Side-chain replacements in a nanobody designed against a Streptomycetaceae carrier domain-containing protein

Target, a carrier domain-containing protein (possibly a single domain of it): MTLHPMVPEWLGPAEWDEAEDATGVTAPTPAELAAADPAARAALVEEYLRHEVAGILRTDPERVDPASPLTVVGIGSRTGVELQRRVHGAIGVELDLRTVLGAASITGLAAHTAESVAGVITASAARG

Starting nanobody (VHH): QVQLQESGGGLVQAGGSLRLSCAASGRSFLRLVIGWFRKAPGKEREFVAAIIVISNTTYYADSVKGRFAFSRDNAKNTVYLQMNSLKPEDTAVYYCVAKPFRDTDLSDESEYDYWGQGTQVTVSS

Residues are numbered sequentially along each chain, not by an antibody scheme. The starting site comprised the target's helical residues Ala31, Glu32, Ala35 and Leu44 and nearby loops. Nanobody Arg31 (CDR1) formed a salt bridge with target Glu32 and hydrogen bonds to the backbone of target Thr26 and Ala27, while nanobody Ile54 (CDR2) and Phe101 (CDR3) lay against the surface around target Ala35.

All structures and outcomes described here were predicted by a model, and none was measured. Each variant was made from and compared with the reference, the best nanobody up to that point.

Arg27→Asp (CDR1) was combined with Phe101→Leu. Arg27 had no stable partner, whereas Phe101 touched target Ala31, Glu32 and Ala35. The pair was expected to reduce affinity and was dropped. The nanobody shifted, Leu101 moved to target Val7, Leu11 and Trp16, and Arg31 lost its hydrogen bonds to the target backbone. Asp27 lay near target Glu47, so charge repulsion, loss of the aromatic ring or both may have been responsible.

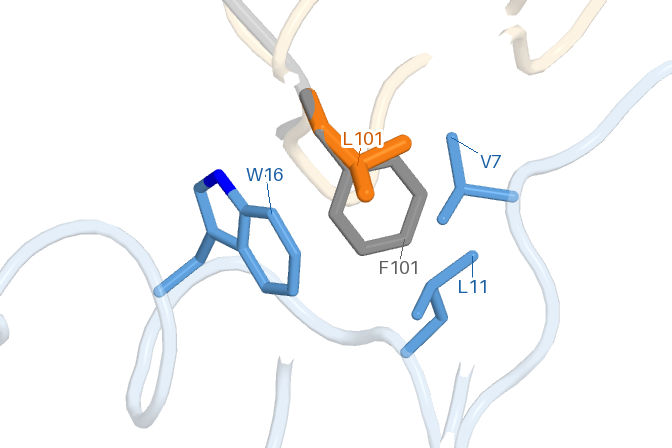
Phe101→Leu near target Val7, Leu11 and Trp16, with the old side chain gray, the new one orange and target residues blue. In every panel, a dashed line is a polar contact in that particular model; the text goes by what most predictions agree on, which may be fewer bonds.

Ile54→Lys changed a side chain that rested on target Glu32, Ala35, Ala36 and Leu44. A large reduction in affinity was predicted, and the starting design remained the reference. The variant could not be placed reliably. This mostly nonpolar patch probably accommodated a charge poorly, despite the nearby glutamate.

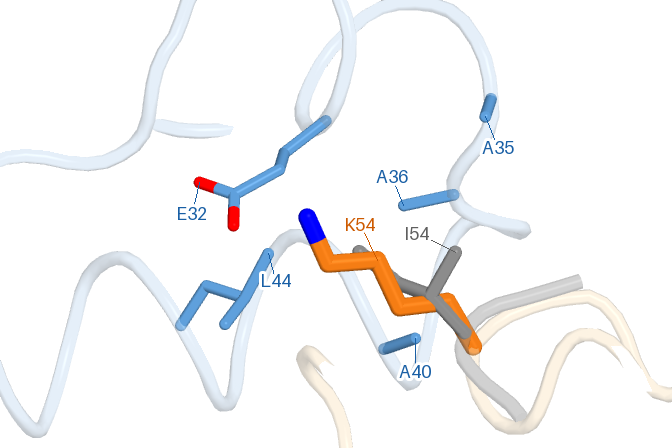
Ile54→Lys, overlaid on the earlier pose, with target Glu32, Ala35, Ala36 and Leu44.

Ile54→Val shortened the same side chain and came with Thr104→Gly, at a CDR3 position without persistent contacts. Together they were expected to enhance affinity, and the variant became the reference. In a shifted pose, Val54 kept target Ala35, Ala36 and Leu44 but not Glu32, Gly104 grazed target His4 and Pro5, and nanobody Leu30 reached target Leu44. Glycine may have let CDR3 approach the target's N-terminus, although neither replacement was tested alone.

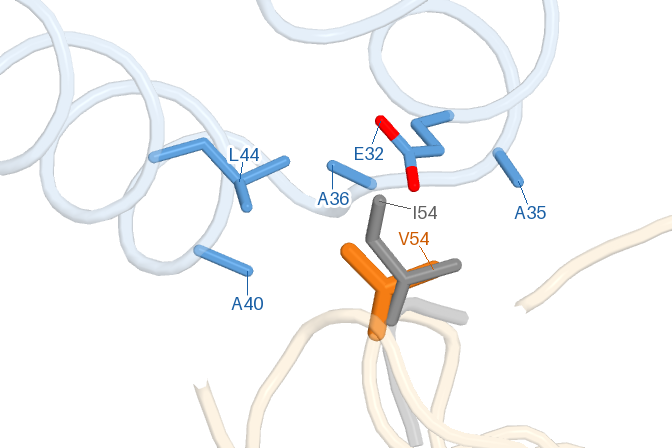
Ile54→Val beside target Glu32, Ala35, Ala36 and Leu44.

The next variant carried Arg27→His with Ser55→Asn and Asn56→Gly in CDR2. In the reference pose, Arg27 formed a salt bridge with target Glu18, Ser55 touched target Ala35, and Asn56 had no regular partner. Predicted affinity was enhanced, and all three were carried forward. Asn55 hydrogen-bonded to the backbone of target Ala35, and His27 lightly brushed target Glu47. As the pose moved, framework Phe47 met target Met1, while Leu30 and Val54 left target Leu44. The new hydrogen bond plausibly helped, but the contributions could not be separated.

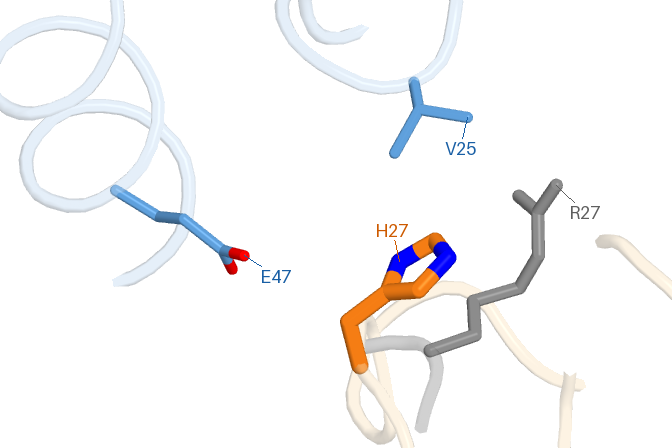
Arg27→His with target Val25 and Glu47.

Val54→Leu altered a residue that contacted target Ala35 and Ala36 and shared a backbone hydrogen bond with target Asp37. This replacement was expected to enhance affinity and gave the new reference. Leu54 preserved those interactions and also reached target Glu32 and Leu44. The longer aliphatic side chain probably filled space that valine had left open.

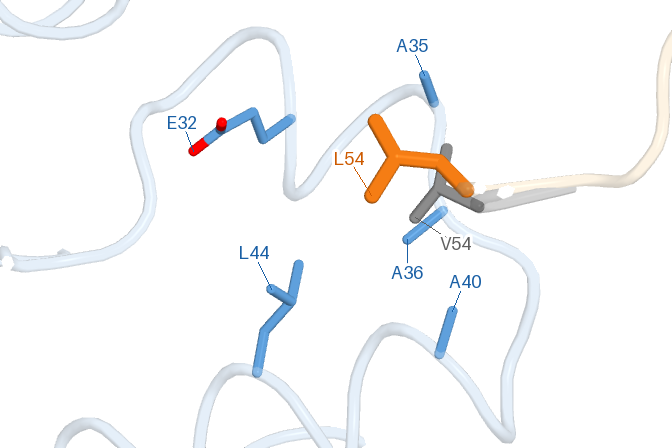
Val54→Leu among target Glu32, Ala35, Ala36, Ala40 and Leu44.

Gly104→Phe added a ring where the nanobody backbone was by now hydrogen-bonded to that of target Leu3. Expected affinity fell, so glycine was retained. Phe104 found no lasting contact, and in the altered pose nanobody Phe47, Ile52 and Arg31 lost interactions with target Met1, Leu3 and Thr26, respectively. A bulky side chain may have prevented the close approach that backbone pairing requires.

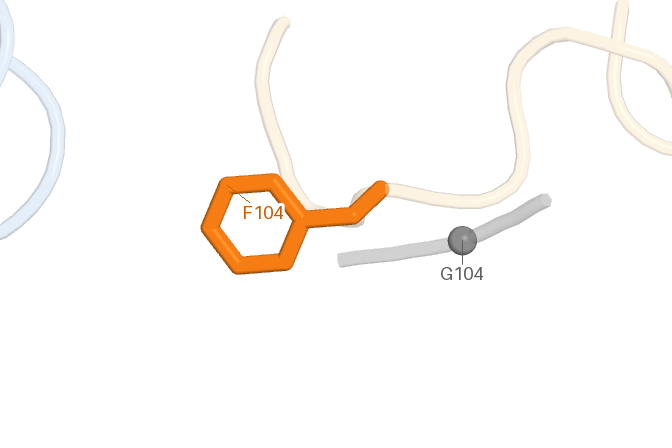
Gly104→Phe, with no target residue near enough to draw.

Asp103→Ile and Tyr114→Thr were made together in CDR3, where Asp103 lay against target Pro5 and Tyr114 had no consistent contact. They were expected to reduce affinity greatly and were discarded. Neither new residue engaged the target, and the repositioned nanobody lost the contacts of Phe47 and Tyr59 with target Met1 and of Ile52 with target Leu3. Either replacement could have disturbed the shape of CDR3.

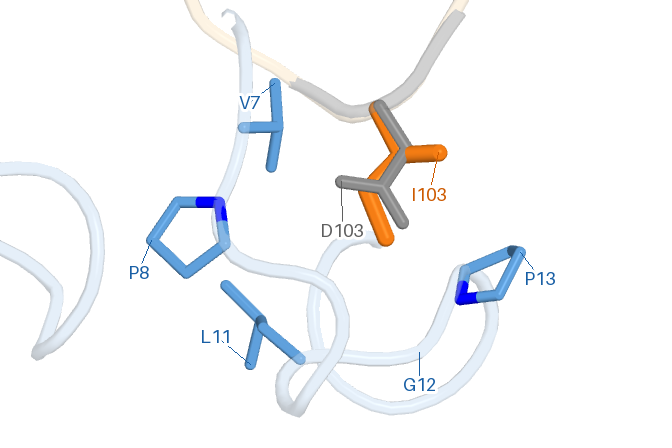
Asp103→Ile with target Val7, Pro8, Leu11, Gly12 and Pro13.

Pro100→Asn replaced a CDR3 residue that only skimmed target Glu20. Predicted affinity was essentially unchanged, and the reference stood. Asn100 made no sustained contact, and nanobody Ile52 no longer touched target Leu3. The rigidity of proline thus appeared dispensable here.

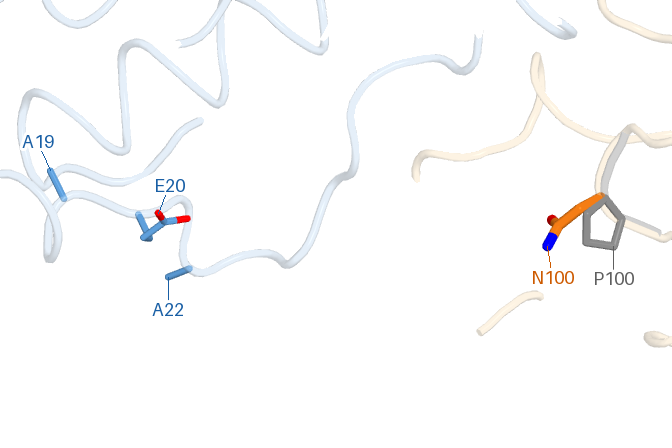
Pro100→Asn near target Ala19, Glu20 and Ala22.

Leu54→Ile was paired with Phe101→Asn. Leu54 covered target Glu32, Ala35, Ala36 and Leu44, while Phe101 spanned target Leu3, Pro5, Ala31, Glu32 and Ala35. A steep loss of affinity was expected, and neither was kept. No dependable pose emerged. Because isoleucine had been compatible with the starting pose, exchanging the broad ring for a small polar amide was the likelier cause, though this was not isolated.

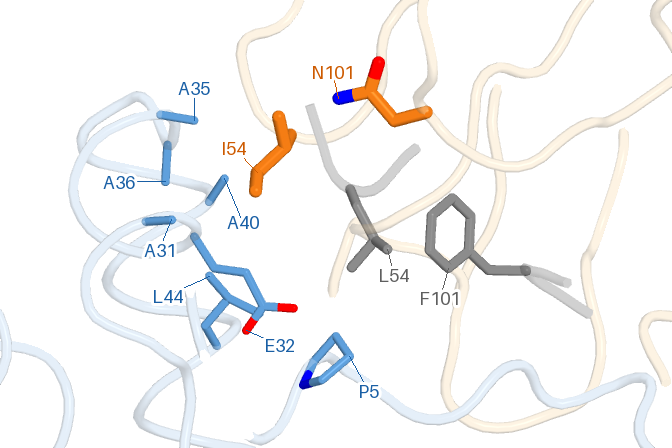
Leu54→Ile and Phe101→Asn with target Pro5, Ala31, Glu32, Ala35 and Leu44.

Tyr114→Phe removed the hydroxyl from a residue with no stable target contact. It was expected to leave affinity about the same and was not adopted. Phe114 likewise had no partner, suggesting that the hydroxyl contributed little.

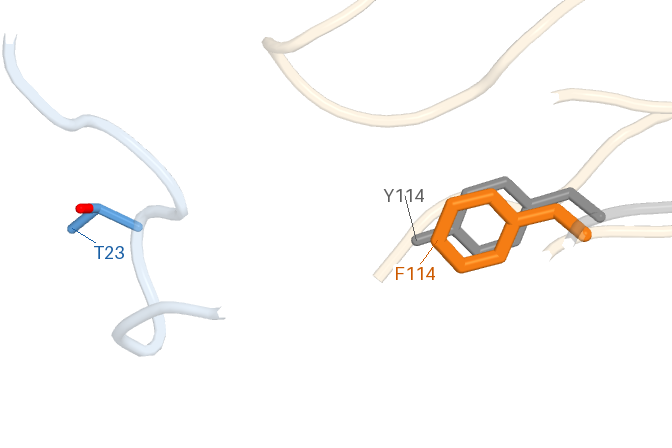
Tyr114→Phe near target Thr23.

Gly104→Leu placed an aliphatic side chain on the residue paired with the backbone of target Leu3. The prediction was for reduced affinity, and the reference was kept. That hydrogen bond disappeared, the pose shifted, and nanobody Phe47, Tyr59 and Ile52 lost their hold on target Met1 and Leu3. The resemblance to the phenylalanine variant pointed to a need for glycine's small size or backbone freedom.

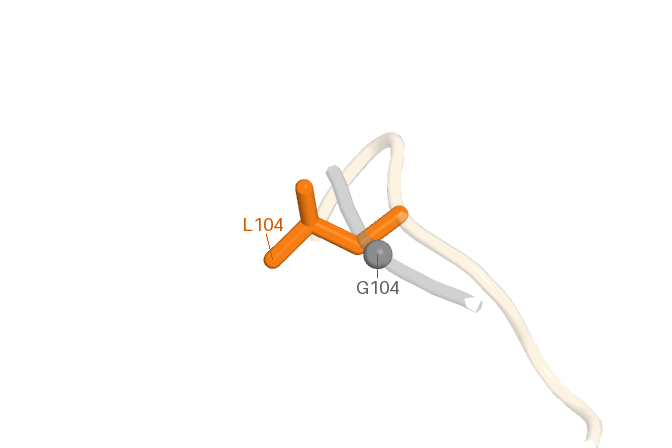
Gly104→Leu, with no target residue within drawing range.

Leu54→Tyr was introduced with Arg102→Lys (CDR3). Leu54 occupied the patch between target Glu32 and Leu44, whereas Arg102 made only glancing contact with target Leu3 and Pro5. The combination was expected to reduce affinity sharply and was set aside. Its position on the target was uncertain. Tyrosine may have been too large for the patch, but this variant alone could not distinguish the two effects.

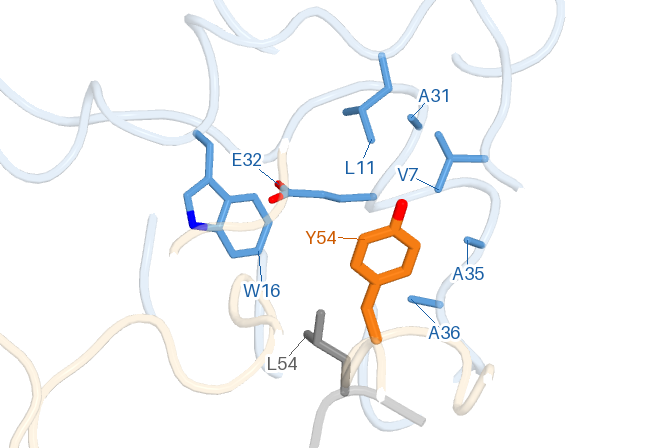
Leu54→Tyr with target Val7, Leu11, Trp16, Glu32 and Ala35.

Arg102→Lys was then made alone, at the margin of target Leu3 and Pro5. No appreciable change in affinity was predicted, and arginine stayed. Lysine touched the same residues just as lightly. This tolerance implicated Tyr54 in the preceding loss.

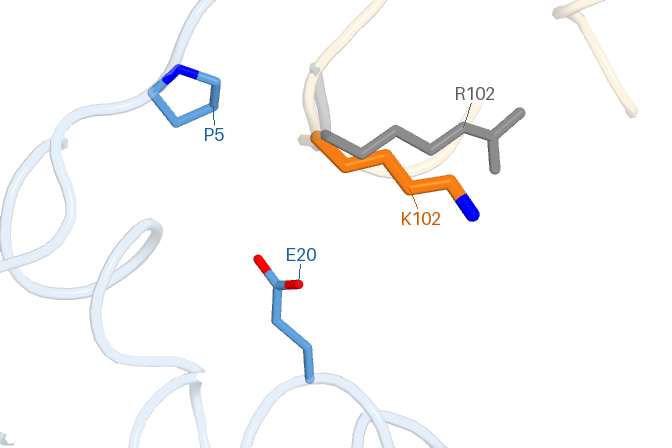
Arg102→Lys near target Pro5 and Glu20.

Ile52→Arg and Leu54→Tyr were combined in CDR2, where Ile52 rested on target Leu3 and Leu54 on the patch around target Ala35. Modelled affinity dropped far below that of the reference, and both were rejected. No reliable arrangement was found. Tyr54 could have accounted for this by itself, leaving the cost of a charge beside target Leu3 unknown.

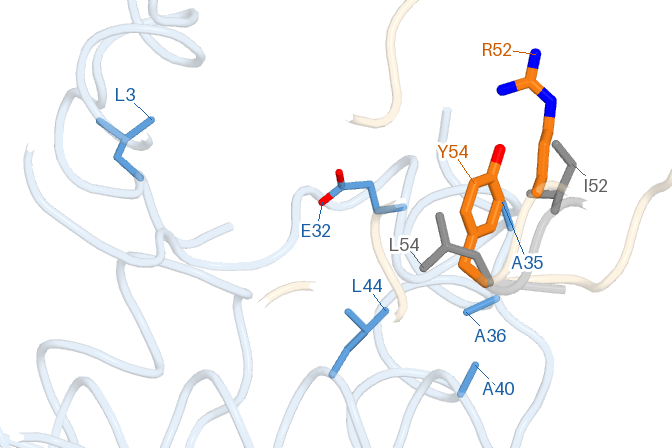
Leu54→Tyr and Ile52→Arg with target Leu3, Glu32, Ala35 and Leu44.

Another variant joined Leu54→His, Asn55→Ser and Gly104→Val. The original residues hydrogen-bonded to the backbone of target Asp37, Ala35 and Leu3, respectively, and Leu54 also supplied nonpolar contact. The set was expected to reduce affinity substantially and was not carried forward. The pose was too uncertain to assign contacts. A polar ring at 54, a shorter side chain at 55 and branching at 104 could each have contributed.

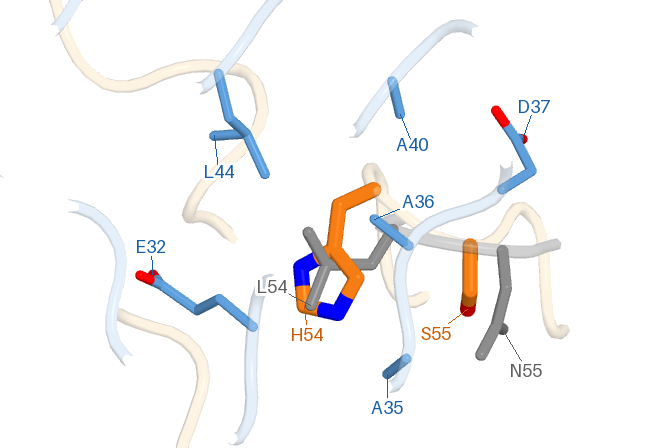
Leu54→His and Asn55→Ser with target Glu32, Ala35, Asp37 and Leu44.

Phe101→Tyr added a hydroxyl to the ring lying across target Leu3, Pro5, Ala31, Glu32 and Ala35. Affinity was expected to remain similar, and phenylalanine was retained. Tyr101 contacted the same residues, which suggested that the shared ring mattered and the hydroxyl was merely tolerated.

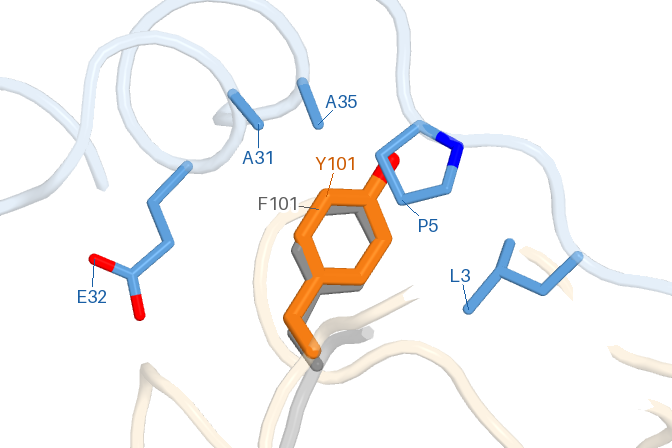
Phe101→Tyr among target Leu3, Pro5, Ala31, Glu32 and Ala35.

Leu30→Phe and Arg31→Ile in CDR1 accompanied Phe101→Trp. Leu30 touched target Ala40 and Leu44, Arg31 engaged target Thr26, Ala27, Glu32 and Leu44, and Phe101 bridged the target's N-terminus and the helix bearing Glu32. A large reduction in affinity was expected, leaving the reference unchanged. The complex could not be modelled with confidence. Isoleucine could not supply arginine's salt bridge or side-chain hydrogen bonds, but crowding by either larger ring was also possible.

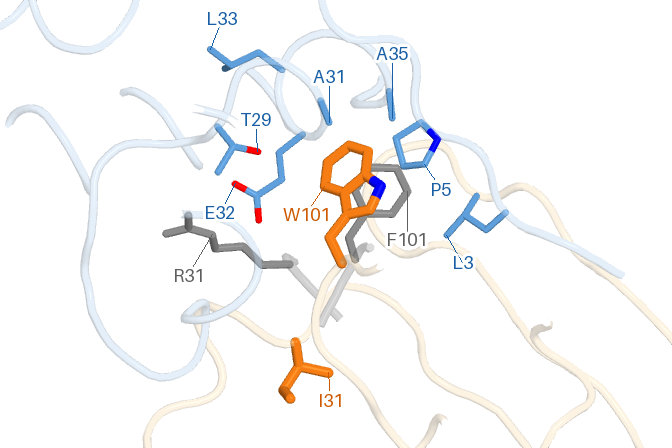
Phe101→Trp and Arg31→Ile, overlaid on the earlier pose, with target Leu3, Pro5, Thr29, Glu32 and Ala35.

The best design overall was the reference established by Val54→Leu, which differed from the start by Arg27→His, Ile54→Leu, Ser55→Asn, Asn56→Gly and Thr104→Gly. Together these were expected to enhance affinity greatly, and the interface was predicted with confidence.

Final nanobody: QVQLQESGGGLVQAGGSLRLSCAASGHSFLRLVIGWFRKAPGKEREFVAAIIVLNGTTYYADSVKGRFAFSRDNAKNTVYLQMNSLKPEDTAVYYCVAKPFRDGDLSDESEYDYWGQGTQVTVSS

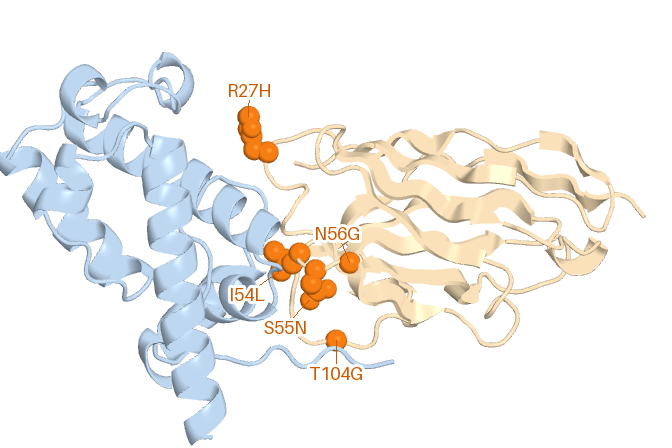
The whole final complex, with the target pale blue, the nanobody pale orange and side chains that differ from the start as orange spheres.

The predictions favored a binder that covered the target's alanine-rich helical surface while also holding its N-terminal segment. On the helical side, nanobody position 54 called for a medium aliphatic side chain, with leucine preferred to valine, and position 101 suited a phenylalanine or tyrosine ring spanning both regions. In the best design, Arg31 paired with target Glu32, framework Arg72 with target Asp37 and Asn55 with the backbone of target Ala35, while Leu30 lay on target Ala40 and Leu44, although none of these was tested singly. At the target's N-terminus, the predictions favored glycine at nanobody position 104. Gly104 and Leu106 paired with the backbone of target Leu3 and Met1, the nanobody's Phe47, Ile52 and Tyr59 supplied hydrophobic contact, and its Asp103 met target Pro5.

The predictions disfavored lysine or, by inference, tyrosine at 54 and bulky side chains at 104. Histidine at 54, leucine, asparagine or tryptophan at 101, an acid at 27, arginine at 52, loss of Arg31, and Ile103 with Thr114 appeared only in unfavorable combinations, so their individual costs remained uncertain. Asn100, Lys102 and Phe114 were tolerated but offered no predicted gain.